User: What chemical problem does this site on the Campylobacter acyl carrier protein pose for a nanobody?

Model: Its helices and loops mix greasy side chains with charged ones. A binder has to cover the former without burying the latter unpaired. All structures and binding effects here are computed, and none is measured.

User: These are the sequences, with nanobody residues numbered sequentially along the chain.

Target: MQQIKQFFKNIGREDLDENSQNLLSSGLIDSLDIMAFIAEVQKHYKKPFLLGGGGGVEPNDFENFENIKKLIERVML

Starting nanobody: QVQLQESGGGLVQAGDSLRLSCAASGRDFSRAPMGWFRQAPGKEREFVAGITSNGDRTHYADFVKGRFTISRDNVKNTVYLQMNSLKPEDTAVYYCAALDIVDPKDKLIFVLYWGQGTQVTVSS

Folding the sequences together gives this model.
Amino acid sequence: MQQIKQFFKNIGREDLDENSQNLLSSGLIDSLDIMAFIAEVQKHYKKPFLLGGGGGVEPNDFENFENIKKLIERVML
Amino acid sequence: QVQLQESGGGLVQAGDSLRLSCAASGRDFSRAPMGWFRQAPGKEREFVAGITSNGDRTHYADFVKGRFTISRDNVKNTVYLQMNSLKPEDTAVYYCAALDIVDPKDKLIFVLYWGQGTQVTVSS
Repeated sequence: MQQIKQFFKNIGREDLDENSQNLLSSGLIDSLDIMAFIAEVQKHYKKPFLLGGGGGVEPNDFENFENIKKLIERVML
Repeated sequence: QVQLQESGGGLVQAGDSLRLSCAASGRDFSRAPMGWFRQAPGKEREFVAGITSNGDRTHYADFVKGRFTISRDNVKNTVYLQMNSLKPEDTAVYYCAALDIVDPKDKLIFVLYWGQGTQVTVSS
């Protein structure tokens, strides 16, 4: 959770934390925030965050920090 | 077939300016955010700049420090990166990207489309 908070801090979203809910569905973050966040994740793990093709990421994956953690574990770890 | 085609790269001197263009075809990206990433030799691809579909919000990586400006022309389905005060550390392949939502079989997913890249080389 602290690492995810740091990723959002690195893109100027210090306002977000583990208690933030409905991030994408409420409009608190948008697709631009998602693009920037992905870049920070790739930078940290030093490998591609592969979103394209038949294994795409669902919008629900970005709704809260727990779902984001699971997404990173599924794709990066 | 969706294509993002970058152009405008080249070899320049430190302090020079370049303007990159990325023309999209095969899909209308007027409702999708677009952006630029870069990859220097031996490094991972990193975010440079992004712009919302209507252009009302932009976001820049910290290393940009006001030197680059992203813009878009939705009539031409094109995104631009104006790069000023270039430094040797800006040397990289610059990739255009678009993040779109597709609905295969009633399931919304994000798809990130990439261009093939354009080389920018800044000599000291």

Each trial is compared with the template, meaning the best design so far. Is binding lower or higher after T52N?

Model: Neither; predicted binding is essentially the same. The starting design has no reliable pose. The new Asn52 in the binder's CDR2 rests against target Leu32, but that brings no clear gain, and the template stays.

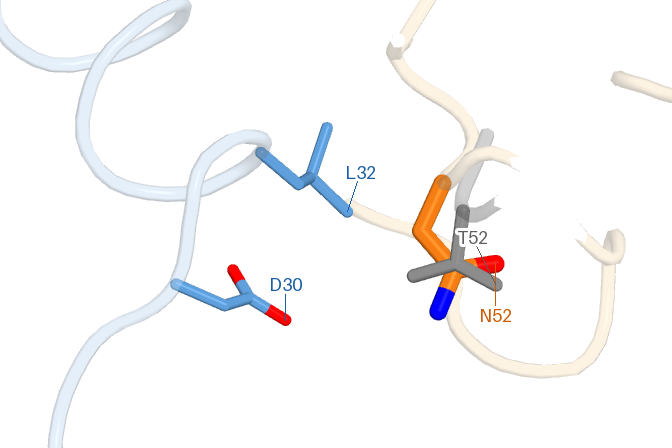
T52N near target Asp30 and Leu32, with the old side chain gray, the new one orange and target residues blue. In every panel, a dashed line is a polar contact in that particular model; the text goes by what most predictions agree on, which may be fewer bonds.

User: What does F110L do to the strength of the complex?

Model: Nothing notable, in the prediction. With either an aromatic or an aliphatic side chain at this CDR3 position, the binder finds no settled placement, so there are no contacts to interpret. Phe110 remains.

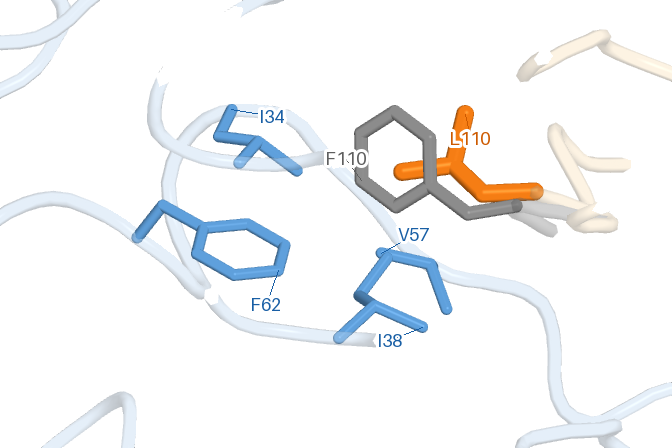
F110L with target Ile34, Ile38, Val57 and Phe62, the old binder overlaid on the new pose.

User: In what direction, if any, would P33A+T52N move binding?

Model: Sharply upward, as modelled, and this becomes the template. A defined pose appears, in which the binder's Ala33 in CDR1 lies against target Ser31 and Leu32 and hydrogen-bonds to Ser31 through its backbone. Binder Asn52 again meets Leu32.

Since T52N alone changes little, P33A makes the difference, though it may need Asn52 beside it. Replacing proline frees a backbone NH and relaxes the loop, which plausibly lets it settle on the target.

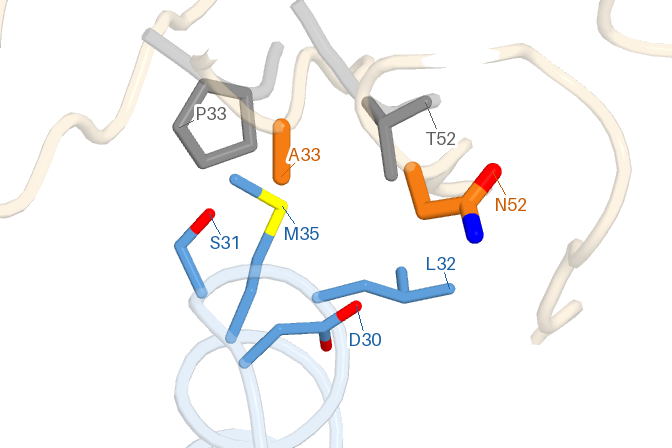
P33A+T52N with target Asp30, Ser31, Leu32 and Met35.

User: Does R57V+F110R reduce affinity?

Model: Yes, predicted affinity falls steeply, and no dependable pose survives. In the template, the binder's Arg57 in CDR2 forms salt bridges with target Asp30 and Asp33 and leans on Leu32, despite the like charge of target Arg13 nearby. Binder Phe110 covers target Leu24, Ile34, Leu51, Val57, Glu58, Pro59 and Phe62. Valine cannot form salt bridges, and arginine brings charge to a mostly nonpolar patch. Either could explain the loss.

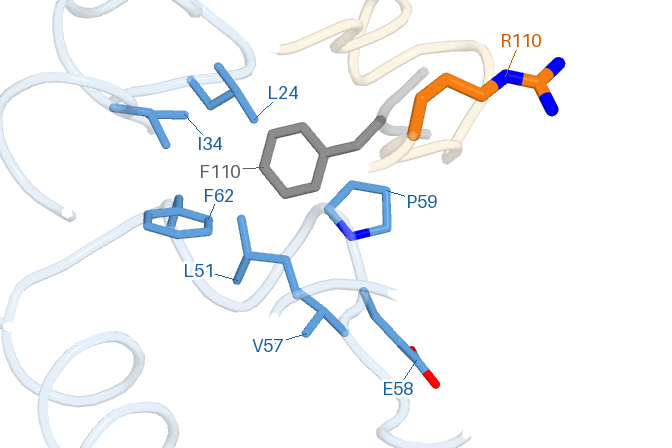
F110R with target Leu24, Ile34, Leu51, Val57, Glu58, Pro59 and Phe62.

User: How should L99H rank against the template?

Model: Below it in predicted binding. The binder's Leu99 in CDR3 touches target Ser31, Ile34 and Leu51, with a backbone hydrogen bond to Ser31. Histidine bonds to the Ser31 backbone and trades Leu51 for Met35. Meanwhile, binder Ala33 loses its hydrogen bond, and binder Ile101 leaves target Leu24 and Ser31. A polar ring probably suits this greasy spot less well than leucine.

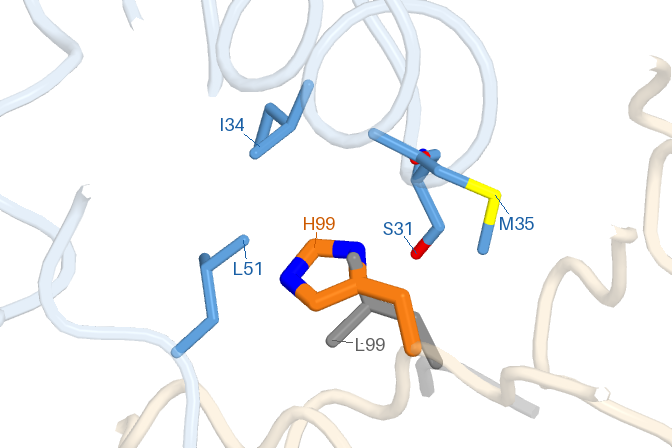
L99H with target Ser31, Ile34, Met35 and Leu51.

User: Should N52S+R57Y+H59A bind worse than the template?

Model: Yes, it is expected to bind far worse, with no trustworthy pose. These CDR2 substitutions shorten the side chain at 52 beside target Leu32, remove the charge that pairs with target Asp30 and Asp33, and take away the His59 ring that sits on target Ile11 and Ala36. Their separate costs are unknown.

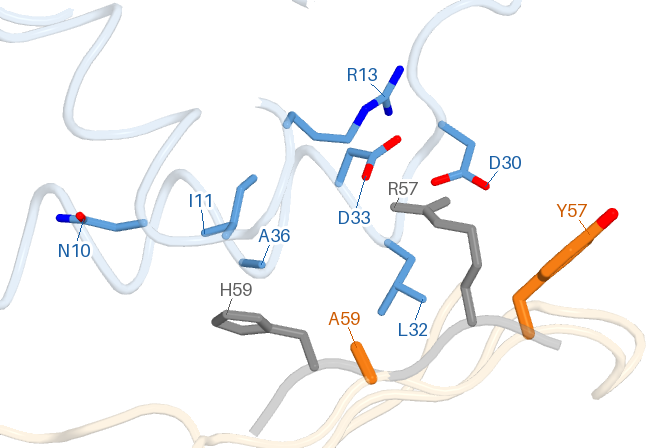
R57Y+H59A with target Asn10, Ile11, Arg13, Asp30, Leu32, Asp33 and Ala36.

User: Is binding lower or higher after G35Q?

Model: Lower, by the calculation. The binder's Gly35, at the end of CDR1, only grazes target Met35, whereas glutamine presses against it. However, binder Phe47 loses Met35, and binder Leu108 loses target Leu24 and Ser25. The added side chain seems to displace useful packing.

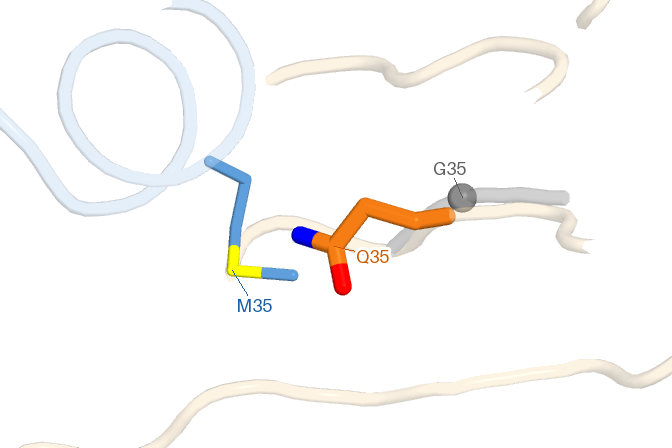
G35Q beside target Met35.

User: What does L108E do to the complex?

Model: It strengthens the modelled complex and joins the template. The binder's Leu108 in CDR3 contacts target Leu24, Ser25 and Pro59, while glutamate keeps only Pro59. Binder Lys107 now reaches target Glu58, and binder Phe110 gains a backbone-to-backbone hydrogen bond with target Val57.

There are losses too: binder Glu44 leaves target Pro48, binder Asp62 loses its salt bridge to target Lys43, and binder Leu99 loses its bond to target Ser31. The benefit may come from CDR3 reseating along the target's loop.

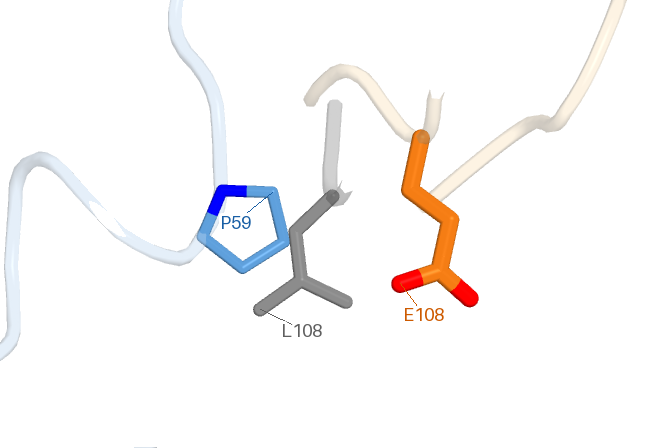
L108E beside target Pro59, the old binder overlaid on the new pose.

User: Which way would G50H+A98L move binding?

Model: Far downward in the prediction, leaving the pose uncertain. The binder's Gly50 in CDR2 and Ala98 in CDR3 just brush target Leu32 and Met35, respectively. Light contact need not mean spare room, and one or both larger side chains may crowd the interface.

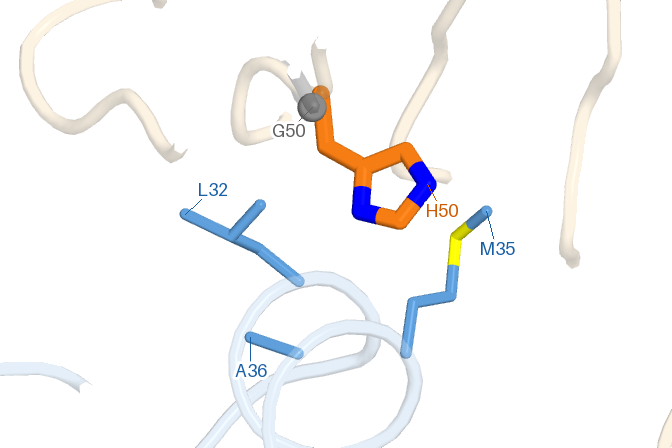
G50H with target Leu32, Met35 and Ala36.

User: Does K107S+I109Q reduce affinity?

Model: Yes, computed affinity drops. The binder's Lys107 forms a salt bridge with target Glu58 and a hydrogen bond to the backbone of target Gly55, while serine holds no lasting contact. Its CDR3 neighbor at 109 stays peripheral, shifting from target Val57 and Glu58 to Pro59. Binder Phe110 also loses its backbone bond to Val57.

New packing by binder Leu99 and Phe110 on target Leu51, and by binder Ile101 on target Leu24, does not compensate. Losing the lysine is a plausible cause, but it is not tested alone.

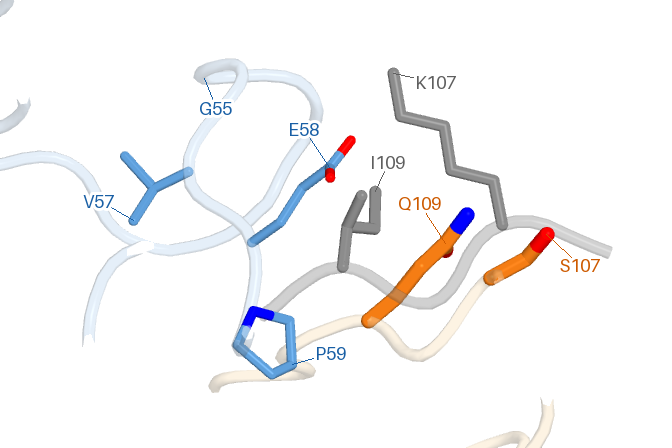
K107S+I109Q with target Gly55, Val57, Glu58 and Pro59.

User: Where should G35R+G50R rank?

Model: Far below the template in predicted binding, without a convincing pose. The two binder glycines lie close to target Met35 and Leu32, respectively. Arginines probably add too much bulk and charge against these nonpolar side chains.

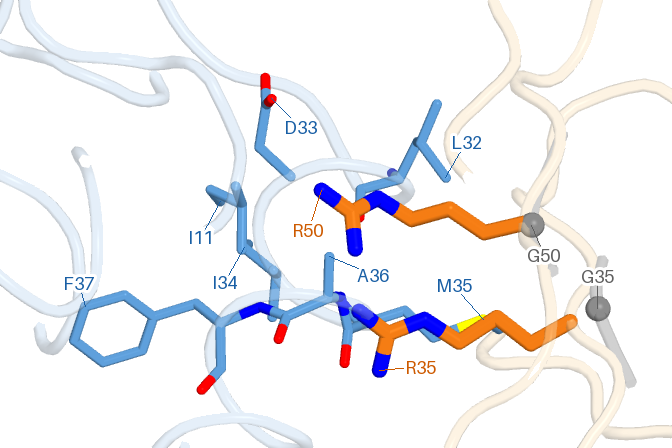
G35R+G50R with target Ile11, Leu32, Asp33, Ile34, Met35, Ala36 and Phe37, the variant overlaid on the earlier design's pose.

User: Should I101R+I109R+L112Y bind worse than the template?

Model: No, it is predicted to bind better, and all three CDR3 substitutions carry forward. Binder Tyr112 rests firmly on target Met35 and Leu51, which leucine only skims. Binder Arg101 likewise makes fuller contact with target Pro59 than isoleucine does, while Arg109 remains at the fringe of target Val57 and Glu58.

The broad ring and the long arginine stem may cover nonpolar surface better, though no single substitution can take the credit. The gain comes despite binder Ala33 losing its hydrogen bond to target Ser31.

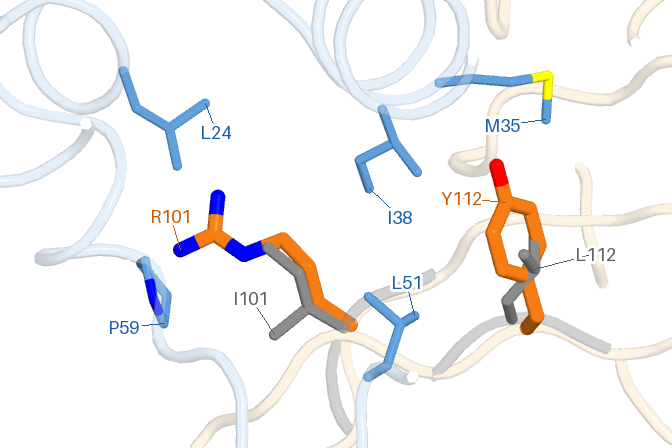
L112Y+I101R with target Leu24, Met35, Ile38, Leu51 and Pro59.

User: Is binding lower or higher after F110I?

Model: Lower, as predicted. Isoleucine keeps the backbone bond to target Val57 and the packing on Val57, Glu58 and Pro59. It adds target Phe62 but gives up Leu24 and Ile34. Binder Arg101 and Glu108 leave Pro59 as binder Val102 moves onto it, and binder Pro104 meets target Leu24 and Ser25. In this pose, phenylalanine's reach appears to matter as well as its greasiness.

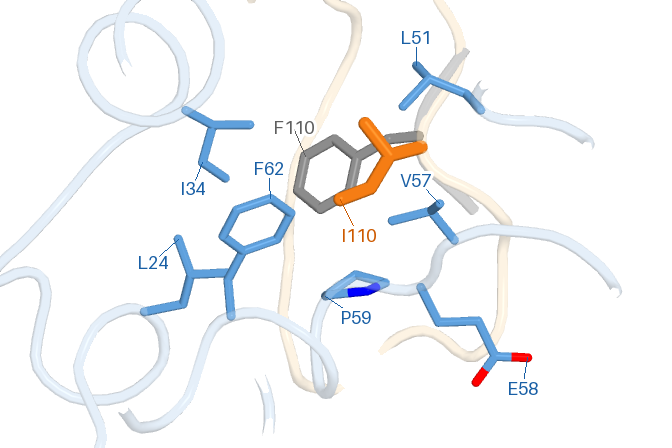
F110I with target Leu24, Ile34, Leu51, Val57, Glu58, Pro59 and Phe62.

User: What does G50Y+T58H+R101Q do to the complex?

Model: It greatly weakens the computed complex, and the pose becomes unreliable. In the binder's CDR2, Gly50 lightly touches target Leu32 and Met35, and Thr58 grazes Leu32. Rings here may obstruct the approach, while replacing binder Arg101 could cost its packing on target Pro59. These effects cannot be separated.

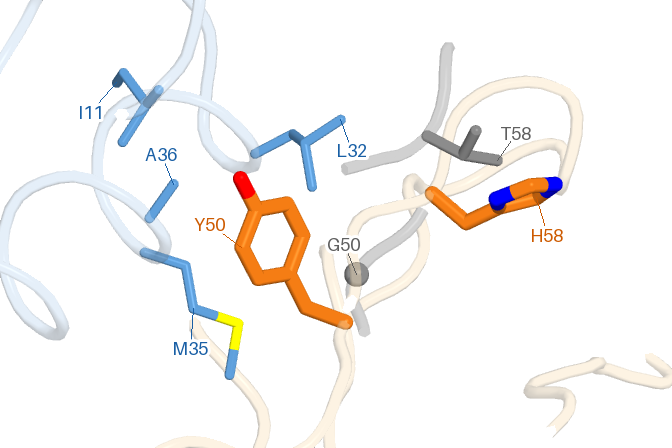
G50Y+T58H with target Ile11, Leu32, Met35 and Ala36.

User: In what direction would Y112V move binding?

Model: Steeply downward, in the model. The binder's Tyr112 spans target Met35 and Leu51, but valine reaches only Leu51. This lone substitution suggests that the position needs a side chain large enough to cover both.

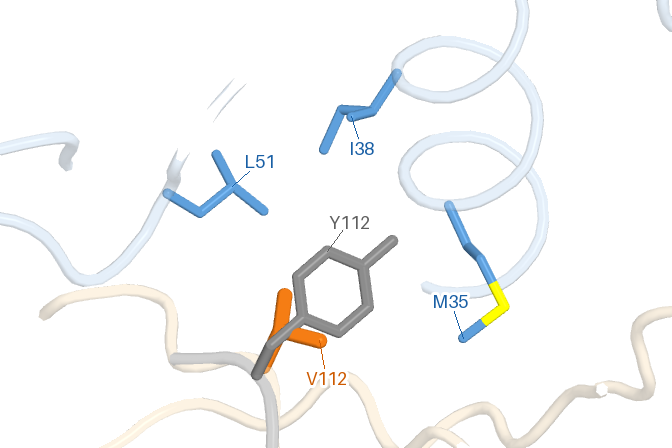
Y112V with target Met35, Ile38 and Leu51.

User: Does G35F+I51R+F110Y reduce affinity?

Model: Yes, expected affinity falls greatly, and no firm pose emerges. The binder gains a ring at 35 beside target Met35, a charge at 51 in CDR2 where isoleucine skims target Leu32, and a hydroxyl at 110 against the patch around target Leu24 and Ile34. Any of these might disrupt packing, so tyrosine at 110 cannot be judged separately.

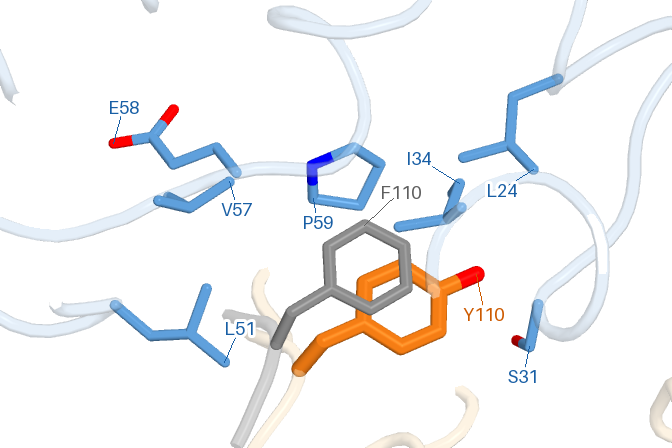
F110Y with target Leu24, Ser31, Ile34, Leu51, Val57, Glu58 and Pro59, the variant overlaid on the earlier design's pose.

User: How should G50S+Y112H rank?

Model: Far below the template in modelled binding. Binder Ser50 brushes target Leu32 and Met35 much as glycine does. Binder His112 loses Met35 and only skirts target Leu51 and Gly52. Binder Phe47 also leaves Met35, and binder Arg101 and Glu108 leave target Pro59. New contacts from binder Leu99 to target Leu51 and binder Phe110 to target Phe62 do not make up for this. Uncovering Met35 echoes Y112V, although serine may contribute.

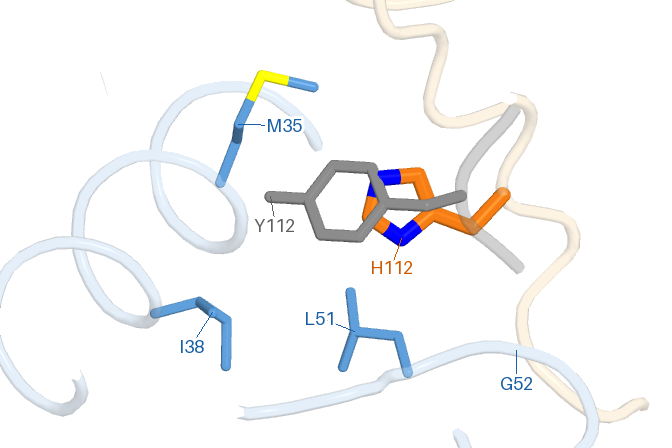
Y112H with target Met35, Ile38, Leu51 and Gly52.

User: Which design comes out best overall?

Model: The one carrying P33A+T52N+I101R+L108E+I109R+L112Y. It has a confidently modelled interface and is predicted to bind far better than the start.

Final nanobody: QVQLQESGGGLVQAGDSLRLSCAASGRDFSRAAMGWFRQAPGKEREFVAGINSNGDRTHYADFVKGRFTISRDNVKNTVYLQMNSLKPEDTAVYYCAALDRVDPKDKERFVYYWGQGTQVTVSS

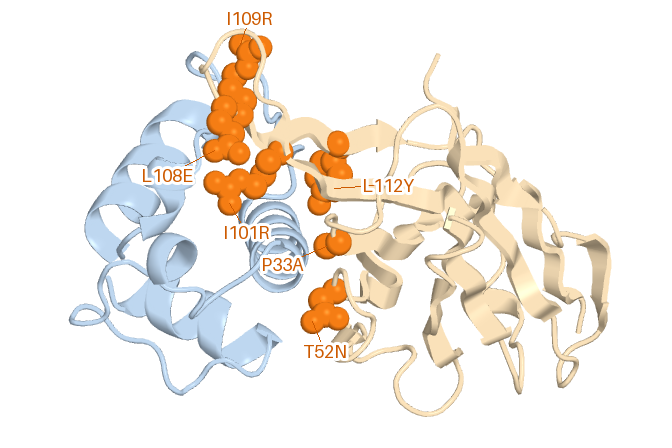
The final complex, with the target pale blue, the binder pale orange and side chains that differ from the start as orange spheres.

User: What does this target want from a binder?

Model: The predictions favor broad nonpolar coverage with charged partners at the edges. Binder Phe110 spans target Leu24, Ile34 and the loop around Val57, to which it also bonds through its backbone. Binder Tyr112 covers target Met35 and Leu51, and both positions do best with these large rings. Binder Leu99 and the framework's Phe37 and Phe47 complete the packing around Met35.

Around target Ser31 and Leu32, the favored binder pairing is a small Ala33 with Asn52. Nearby, binder Arg57 complements target Asp30 and Asp33, and binder His59 covers target Ile11 and Ala36. Binder Glu108 and Arg101 sit against target Pro59, and Lys107 seems worth keeping for its potential to pair with target Glu58.

The predictions argue against proline at binder position 33, histidine at 99, and smaller side chains at 110 or 112. They also favor leaving glycine at 35 and 50, although the evidence at 50 comes only from combined substitutions.